Shaping an antibody to ribonuclease P protein component 1

How does an antibody grip a surface that mixes acids, lysines, small polar residues and patches of hydrocarbon? Charged and polar groups give up water when buried and need partners in return, while nonpolar groups need a close fit. That is the problem posed by this site on ribonuclease P protein component 1, from an unclassified Candidatus Heimdallarchaeota archaeon.

The target sequence: MSRENSTKRKSRVWRILSSSLVGLEIEVIQSSSEDLVGVKGVIEEETSNLLGVLTKKKILWIPKLNQVFKIKITDGTTILVEGYLIKGTPETRVRKKIPNW

The starting antibody Fv: VH: QVQLVQSGAEVKKPGSSVKVSCKASGGSLSNSFISWVRQAPGQGLEWMGWINPEYDTYNYAQKFQGRVIITADESSNTAYMELNSLKSEDTAVYYCAKGEPYYDSSSGLYRYTGFAIWGQGTMVTVSS VL: DIVLTQTPLSLPVSLGDQASISCRSSQSVQSFFGSNNLHWYLQKPGQSPKLLIYKVSNLHSGVPDRFSGSGSGTDFTLKISRVEAEDLGVYFCSQVGLQLRTTFGAGTKLELK

Predicted complex (target, then binder):
Amino acid sequence: MSRENSTKRKSRVWRILSSSLVGLEIEVIQSSSEDLVGVKGVIEEETSNLLGVLTKKKILWIPKLNQVFKIKITDGTTILVEGYLIKGTPETRVRKKIPNW
Amino acid sequence: QVQLVQSGAEVKKPGSSVKVSCKASGGSLSNSFISWVRQAPGQGLEWMGWINPEYDTYNYAQKFQGRVIITADESSNTAYMELNSLKSEDTAVYYCAKGEPYYDSSSGLYRYTGFAIWGQGTMVTVSS
Amino acid sequence: DIVLTQTPLSLPVSLGDQASISCRSSQSVQSFFGSNNLHWYLQKPGQSPKLLIYKVSNLHSGVPDRFSGSGSGTDFTLKISRVEAEDLGVYFCSQVGLQLRTTFGAGTKLELK
Repeated sequence: MSRENSTKRKSRVWRILSSSLVGLEIEVIQSSSEDLVGVKGVIEEETSNLLGVLTKKKILWIPKLNQVFKIKITDGTTILVEGYLIKGTPETRVRKKIPNW
Repeated sequence: QVQLVQSGAEVKKPGSSVKVSCKASGGSLSNSFISWVRQAPGQGLEWMGWINPEYDTYNYAQKFQGRVIITADESSNTAYMELNSLKSEDTAVYYCAKGEPYYDSSSGLYRYTGFAIWGQGTMVTVSS
Repeated sequence: DIVLTQTPLSLPVSLGDQASISCRSSQSVQSFFGSNNLHWYLQKPGQSPKLLIYKVSNLHSGVPDRFSGSGSGTDFTLKISRVEAEDLGVYFCSQVGLQLRTTFGAGTKLELK
């Protein structure tokens, strides 16, 4: 894949992640709190520091920090995201430059 | 202490399926990850996948994706591993295993050991 | 997948010897949060594997203090200060990565000369 296509893809992914995360599928794949690994569902709500994840059983409130997430974005692809990258609200995230990830 | 007791040995023909059970006693399966690990005769250990009954989630090793189904029945406190389209290379002892949770006071977090608790193993023989 | 390479594959000893077993990973096993989820097991003939050491250096309950573990990143070692007959068998290292995906080393057989 050319360097130009890779840059365009990173920009598109960041536009999605800097917008509201509500409606995206997410899974905790690594955590400082190991009991959180395997939490999976659709993001129903988002605060600056938490994700409300609708699982098959109930909504679980998951800290954004100290997690590694697997997120299915709107084009159907799955990406790995460290939780610090999605801290804050969509409004604050959209003002940031594209992270080095 | 939780104990894991597995179903008995099985002899299968190529192309068939096997379903091995793993019943927990002395504790609930719902509070842990249950893994399946196999060992061919004279060979090493091979991880197949896990289930977490609390979150109703699972993960499979790529080698077994499409052939393995790992499930749990919380009402009977039993996990299952089903392996389809059996080949002679699938002849092995199949183990269920789980870690133990512990509280790490230095971090304030709950963590898991490695596989501290193992079933006795189930020999599955696939005749060629 | 992370590949774990154990050396040696066979380790002949006399009782009372020191023993050292190496486990090297194809890439760092360190989590995003700094922990190394590397574990050691002993399997005696006809038995299920038994956890000896978890997270590099923590002895599991009931494991004698003649066992120790060390290392970080890609290079890990299990040591036995004075081998006893009950220590004979096959030793496996394992690592646990993202999504709790696990791999094992091929094993090291500790046996009498």

Binder residues are called heavy or light and numbered sequentially along each chain. All structures and binding changes here are computed, and none has been measured.

Which is predicted to bind more strongly, the heavy D56G mutant or the starting design? Result: the starting design, by far. In CDR-H2, heavy D56 lies against target K56 and forms a salt bridge with it. Glycine removes the charge and loosens the backbone, either of which could matter. The mutant cannot be placed reliably on the target, and the aspartate stays.

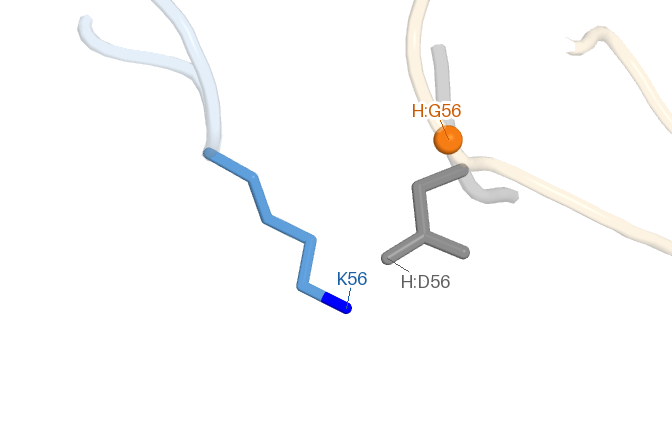
Heavy D56G beside target K56, with the old side chain gray, the new one orange and the target blue, as in the other close-ups. Each close-up shows one of several predicted models, with close polar atoms joined by dashes; some don't hold up in repeat predictions, and the text doesn't count them.

Do heavy Y55E and light F32L together make the modelled association less stable? Result: yes, much less. Heavy Y55 hydrogen-bonds to the backbone of target D35 and covers target G38, V39 and L60. Light F32, in CDR-L1, rests on target V68 and E82 and has a backbone hydrogen bond with target Q30. No trustworthy complex emerges. Losing either ring could explain that, and neither replacement is kept.

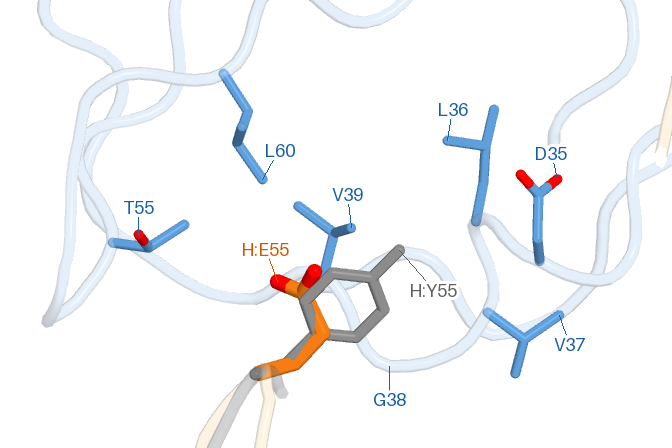
Heavy Y55E, laid onto the earlier design's pose, near target D35, G38, V39 and L60.

If the light Q99T mutant were built, would we expect it to outbind the starting design? Result: probably not; it would fall far short. Light Q99, in CDR-L3, touches target I29 and pairs with it backbone to backbone. Threonine could in principle keep that bond, yet the binding geometry becomes uncertain. Its branch next to the backbone may distort the loop. Glutamine remains.

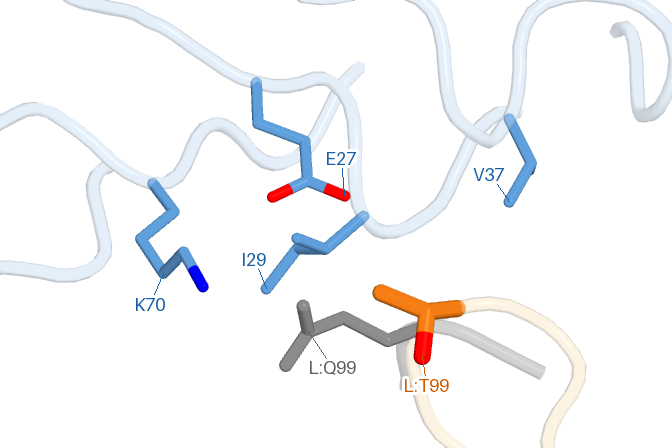
Light Q99T with target E27, I29, V37 and K70.

What affinity change is expected for heavy F33H? Result: an increase. In CDR-H1, the phenylalanine simply leans on target V37. Histidine hydrogen-bonds to that residue's backbone and touches target D35, so a polar ring seems to suit this spot better. Heavy Y55 also gains contact with target D35 and L36, although heavy D56 eases away from target K56. This mutant becomes the best design so far.

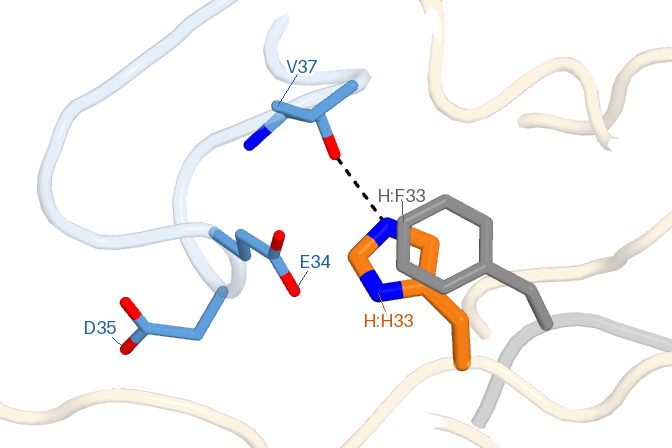
Heavy F33H with target E34, D35 and V37.

How does predicted affinity respond to heavy L109I with light N37Q? Result: it falls sharply. Heavy L109, in CDR-H3, only grazes target S32, and light N37 only grazes target E34. Such faint contacts do not explain why these mild replacements leave no dependable pose. Both are dropped.

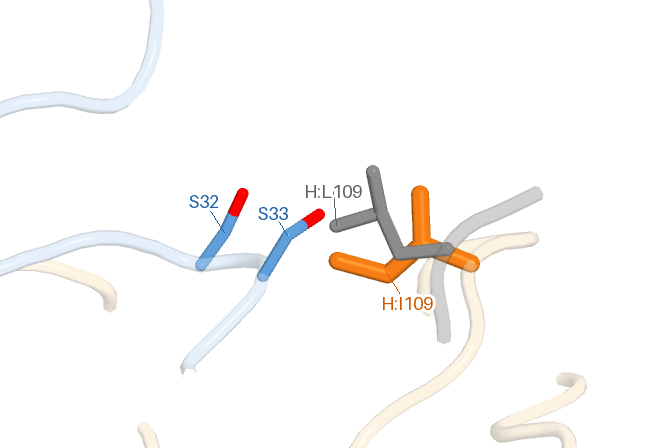
Heavy L109I near target S32 and S33.

Rank heavy H33M plus light L100R against the best design so far: which should bind more strongly? Result: the mutant is predicted to be far weaker. Methionine cannot make the histidine's hydrogen bond to target V37. Light L100, in CDR-L3, lies against target V37 and E34, and arginine may be too long and polar there, despite the nearby acid. Without a reliable complex we cannot divide the blame, and neither is kept.

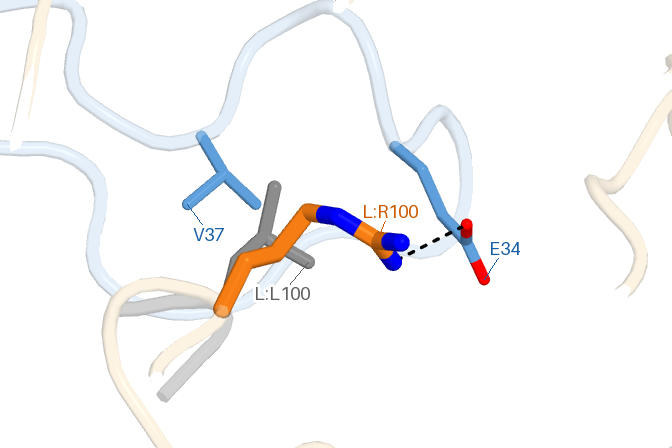
Light L100R with target E34 and V37.

Does combining heavy Y55T and heavy T57Y destabilize the predicted association? Result: yes, severely. The tyrosine and threonine trade places in CDR-H2. Threonine is probably too short to span target L36, V39 and L60 and reach the backbone of target D35. Tyrosine at heavy 57 is unlikely to reproduce threonine's hydrogen bond to the backbone of target G38. The pose becomes uncertain, and the swap is discarded.

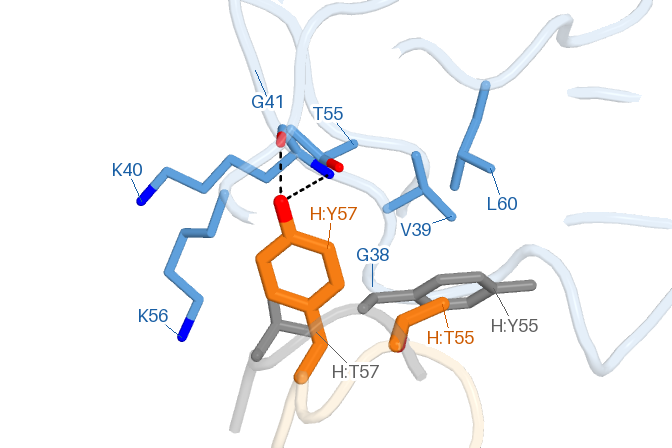
Heavy Y55T and T57Y near target G38, V39, K40 and L60.

Would a mutant carrying heavy E54R and heavy Y55A be expected to beat the best design so far? Result: probably not; it would trail by a wide margin. Heavy E54 sits at the edge of target K57 and K58, where arginine would bring like charges together. Alanine strips away the tyrosine's ring and hydroxyl. Either could account for the lack of a credible complex, and both are set aside.

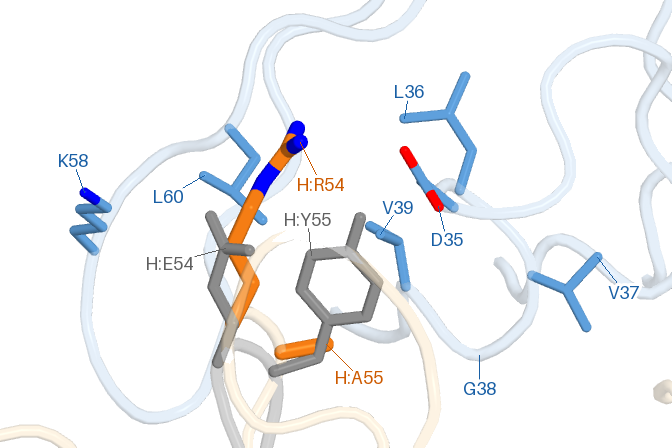
Heavy E54R and Y55A near target D35, V39, K58 and L60.

What is the expected affinity change for heavy L109H with heavy Y110K? Result: an increase. Where leucine skimmed target S32, histidine settles against target S32 and S33 and hydrogen-bonds to the latter. Heavy Y110 had a backbone hydrogen bond with target S33; the lysine pairs backbone to backbone with target E34 and lies against D35. Target E34 also regains a salt bridge with light K55 and a backbone hydrogen bond with heavy Y112. Polar and basic groups plausibly suit this stretch of serines and acids, though neither replacement can claim the gain alone. Both are carried forward.

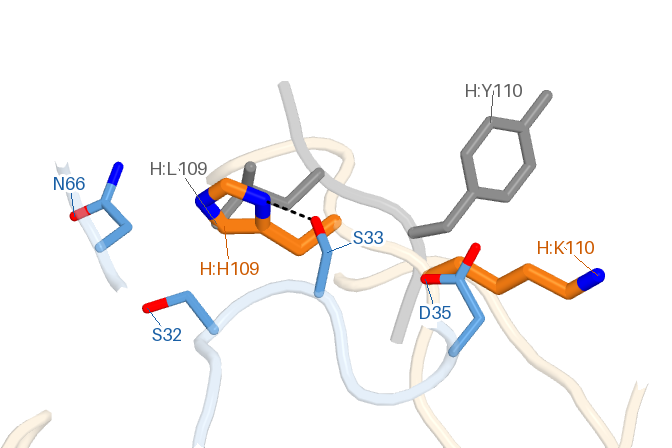
Heavy L109H and Y110K with target S32, S33, D35 and N66.

What happens to predicted affinity with heavy Y55N and light F33G? Result: it drops steeply. Asparagine just reaches target V39, giving up the tyrosine's hydrogen bond and broad coverage. Light F33 had spread across target Q30, S31, N66, Q67 and V68, whereas glycine merely brushes target S32. Light F32 shifts into part of the vacancy but loses its own hydrogen bond with target Q30. Two large footprints apparently shrink too far, and both rings stay.

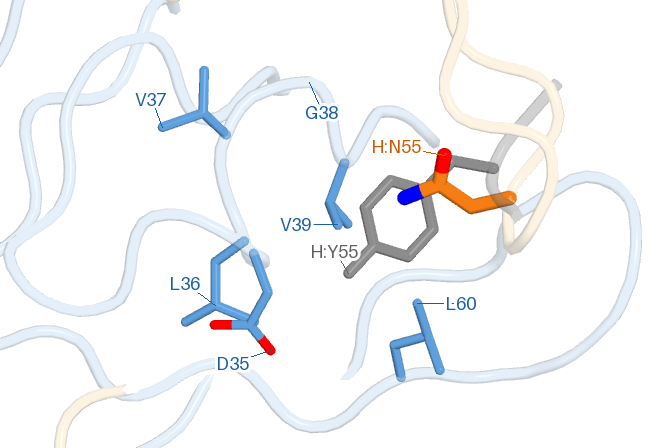
Heavy Y55N near target D35, L36, G38, V39 and L60.

Which is predicted to bind more strongly, heavy Y112L with light Q99S or the best design so far? Result: the mutant appears stronger. Leucine keeps the backbone hydrogen bond and contact with target E34 but releases target D35. Serine keeps the backbone pairing with target I29, while shedding glutamine's other contact there and a hydrogen bond to target E27. Light S31 newly meets target Q30. The contacts do not readily explain the gain, but the tolerance of serine fits the idea that branching was threonine's problem. Both replacements are adopted.

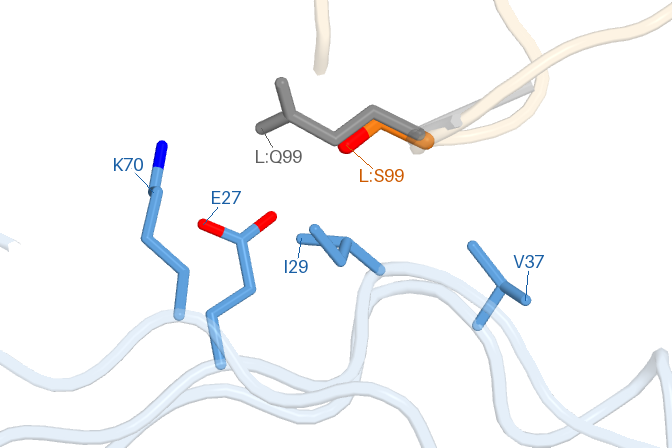
Light Q99S with target E27, I29, V37 and K70.

Do heavy Y55L and light S35H make the modelled complex less stable? Result: yes, it is less stable. Leucine still covers target G38 and V39, but loses target L36, L60 and the hydrogen bond to D35. Light S35 was marginally in touch with target E34, and histidine finds no lasting partner. Hydrocarbon alone seems to do only part of the tyrosine's job, though the histidine may share the blame. Neither is kept.

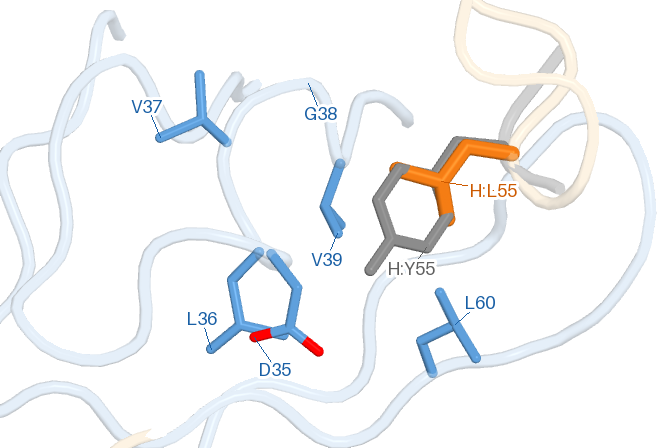
Heavy Y55L near target D35, L36, G38, V39 and L60.

If built, would light S31N with light S35E be expected to outbind the best design so far? Result: probably not; they would be about even. Asparagine touches target Q30 as serine did. The glutamate brings a like charge close to target E34 with no evident net cost, perhaps because water screens it. Both CDR-L1 serines remain.

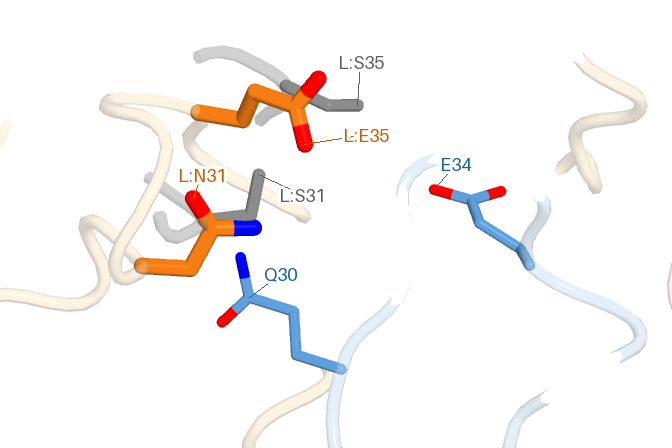
Light S31N and S35E with target Q30 and E34.

What affinity change should we expect from heavy W50Y? Result: a decrease. The CDR-H2 tryptophan has only a glancing contact with target G38, and tyrosine adds equally faint ones with target E27 and V37. Meanwhile heavy Y55 loses its hydrogen bond to target D35 and its contact with target G38. The tryptophan may therefore help position the loop, and it is retained.

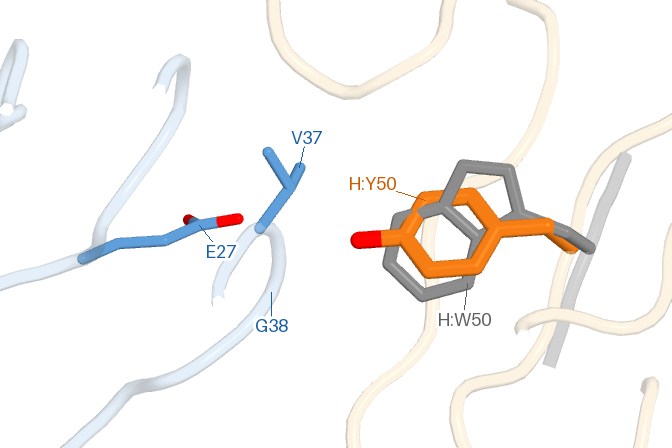
Heavy W50Y with target E27, V37 and G38.

How does predicted affinity change with heavy D56N and light L98D? Result: it falls a long way. Asparagine stays loosely near target K56, but without the complementary charge. In CDR-L3, leucine covered target I29 and Q30; aspartate keeps only Q30, and probably suits the isoleucine poorly. CDR-H2 also rearranges, gaining contacts with target V37 and T55 but losing hydrogen bonds with target D35 and K57. Either replacement could be responsible, and both are dropped.

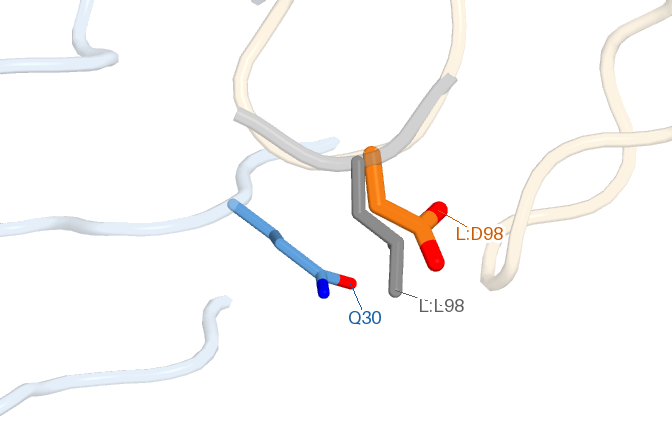
Light L98D beside target Q30, with the old binder laid onto the new pose.

The best design overall carries heavy F33H, L109H, Y110K and Y112L, together with light Q99S. Its interface is confidently modelled, and it is predicted to bind far more strongly than the start.

Its sequence: VH: QVQLVQSGAEVKKPGSSVKVSCKASGGSLSNSHISWVRQAPGQGLEWMGWINPEYDTYNYAQKFQGRVIITADESSNTAYMELNSLKSEDTAVYYCAKGEPYYDSSSGHKRLTGFAIWGQGTMVTVSS VL: DIVLTQTPLSLPVSLGDQASISCRSSQSVQSFFGSNNLHWYLQKPGQSPKLLIYKVSNLHSGVPDRFSGSGSGTDFTLKISRVEAEDLGVYFCSQVGLSLRTTFGAGTKLELK

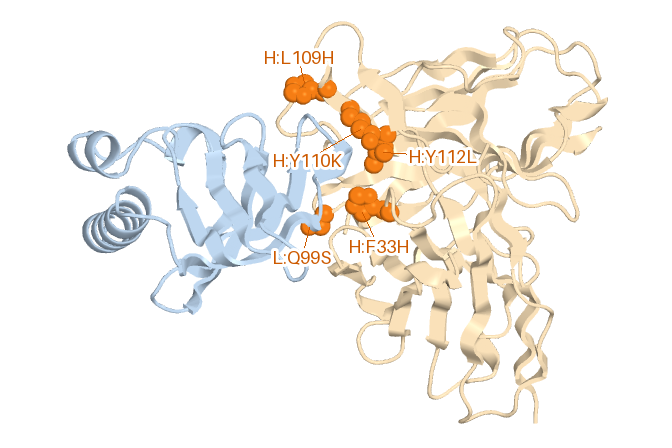
The whole final complex, with the target pale blue, the binder pale orange and the side chains that differ from the start as orange spheres.

So what does this target want? The predictions favor hydrogen bonds to its exposed backbone, flanked by rings and nonpolar side chains. Heavy Y55 supplies both, bonding to target D35 while covering L36 through V39 in part and L60; every mutant that replaced it fared worse, though each had a second change. Histidine at heavy 33 and threonine at heavy 57 serve the backbone of target V37 and G38. Light F32 and F33 cover the patch around target Q30 and V68, and light L98 and L100 meet target I29 and V37.

The predictions also favor polar and basic partners along target S32 to D35, namely heavy H109, K110 and R111 and light K55, with heavy L112 holding a backbone bond to E34. The acids heavy D56 and E74 face target K56 and K57. Serine at light 99 preserves the pairing with target I29. Avoid branching there, shrinking the contact rings, charging the light-chain leucines or neutralizing heavy D56, and do not assume that a residue with little direct contact, such as heavy W50, is free to change.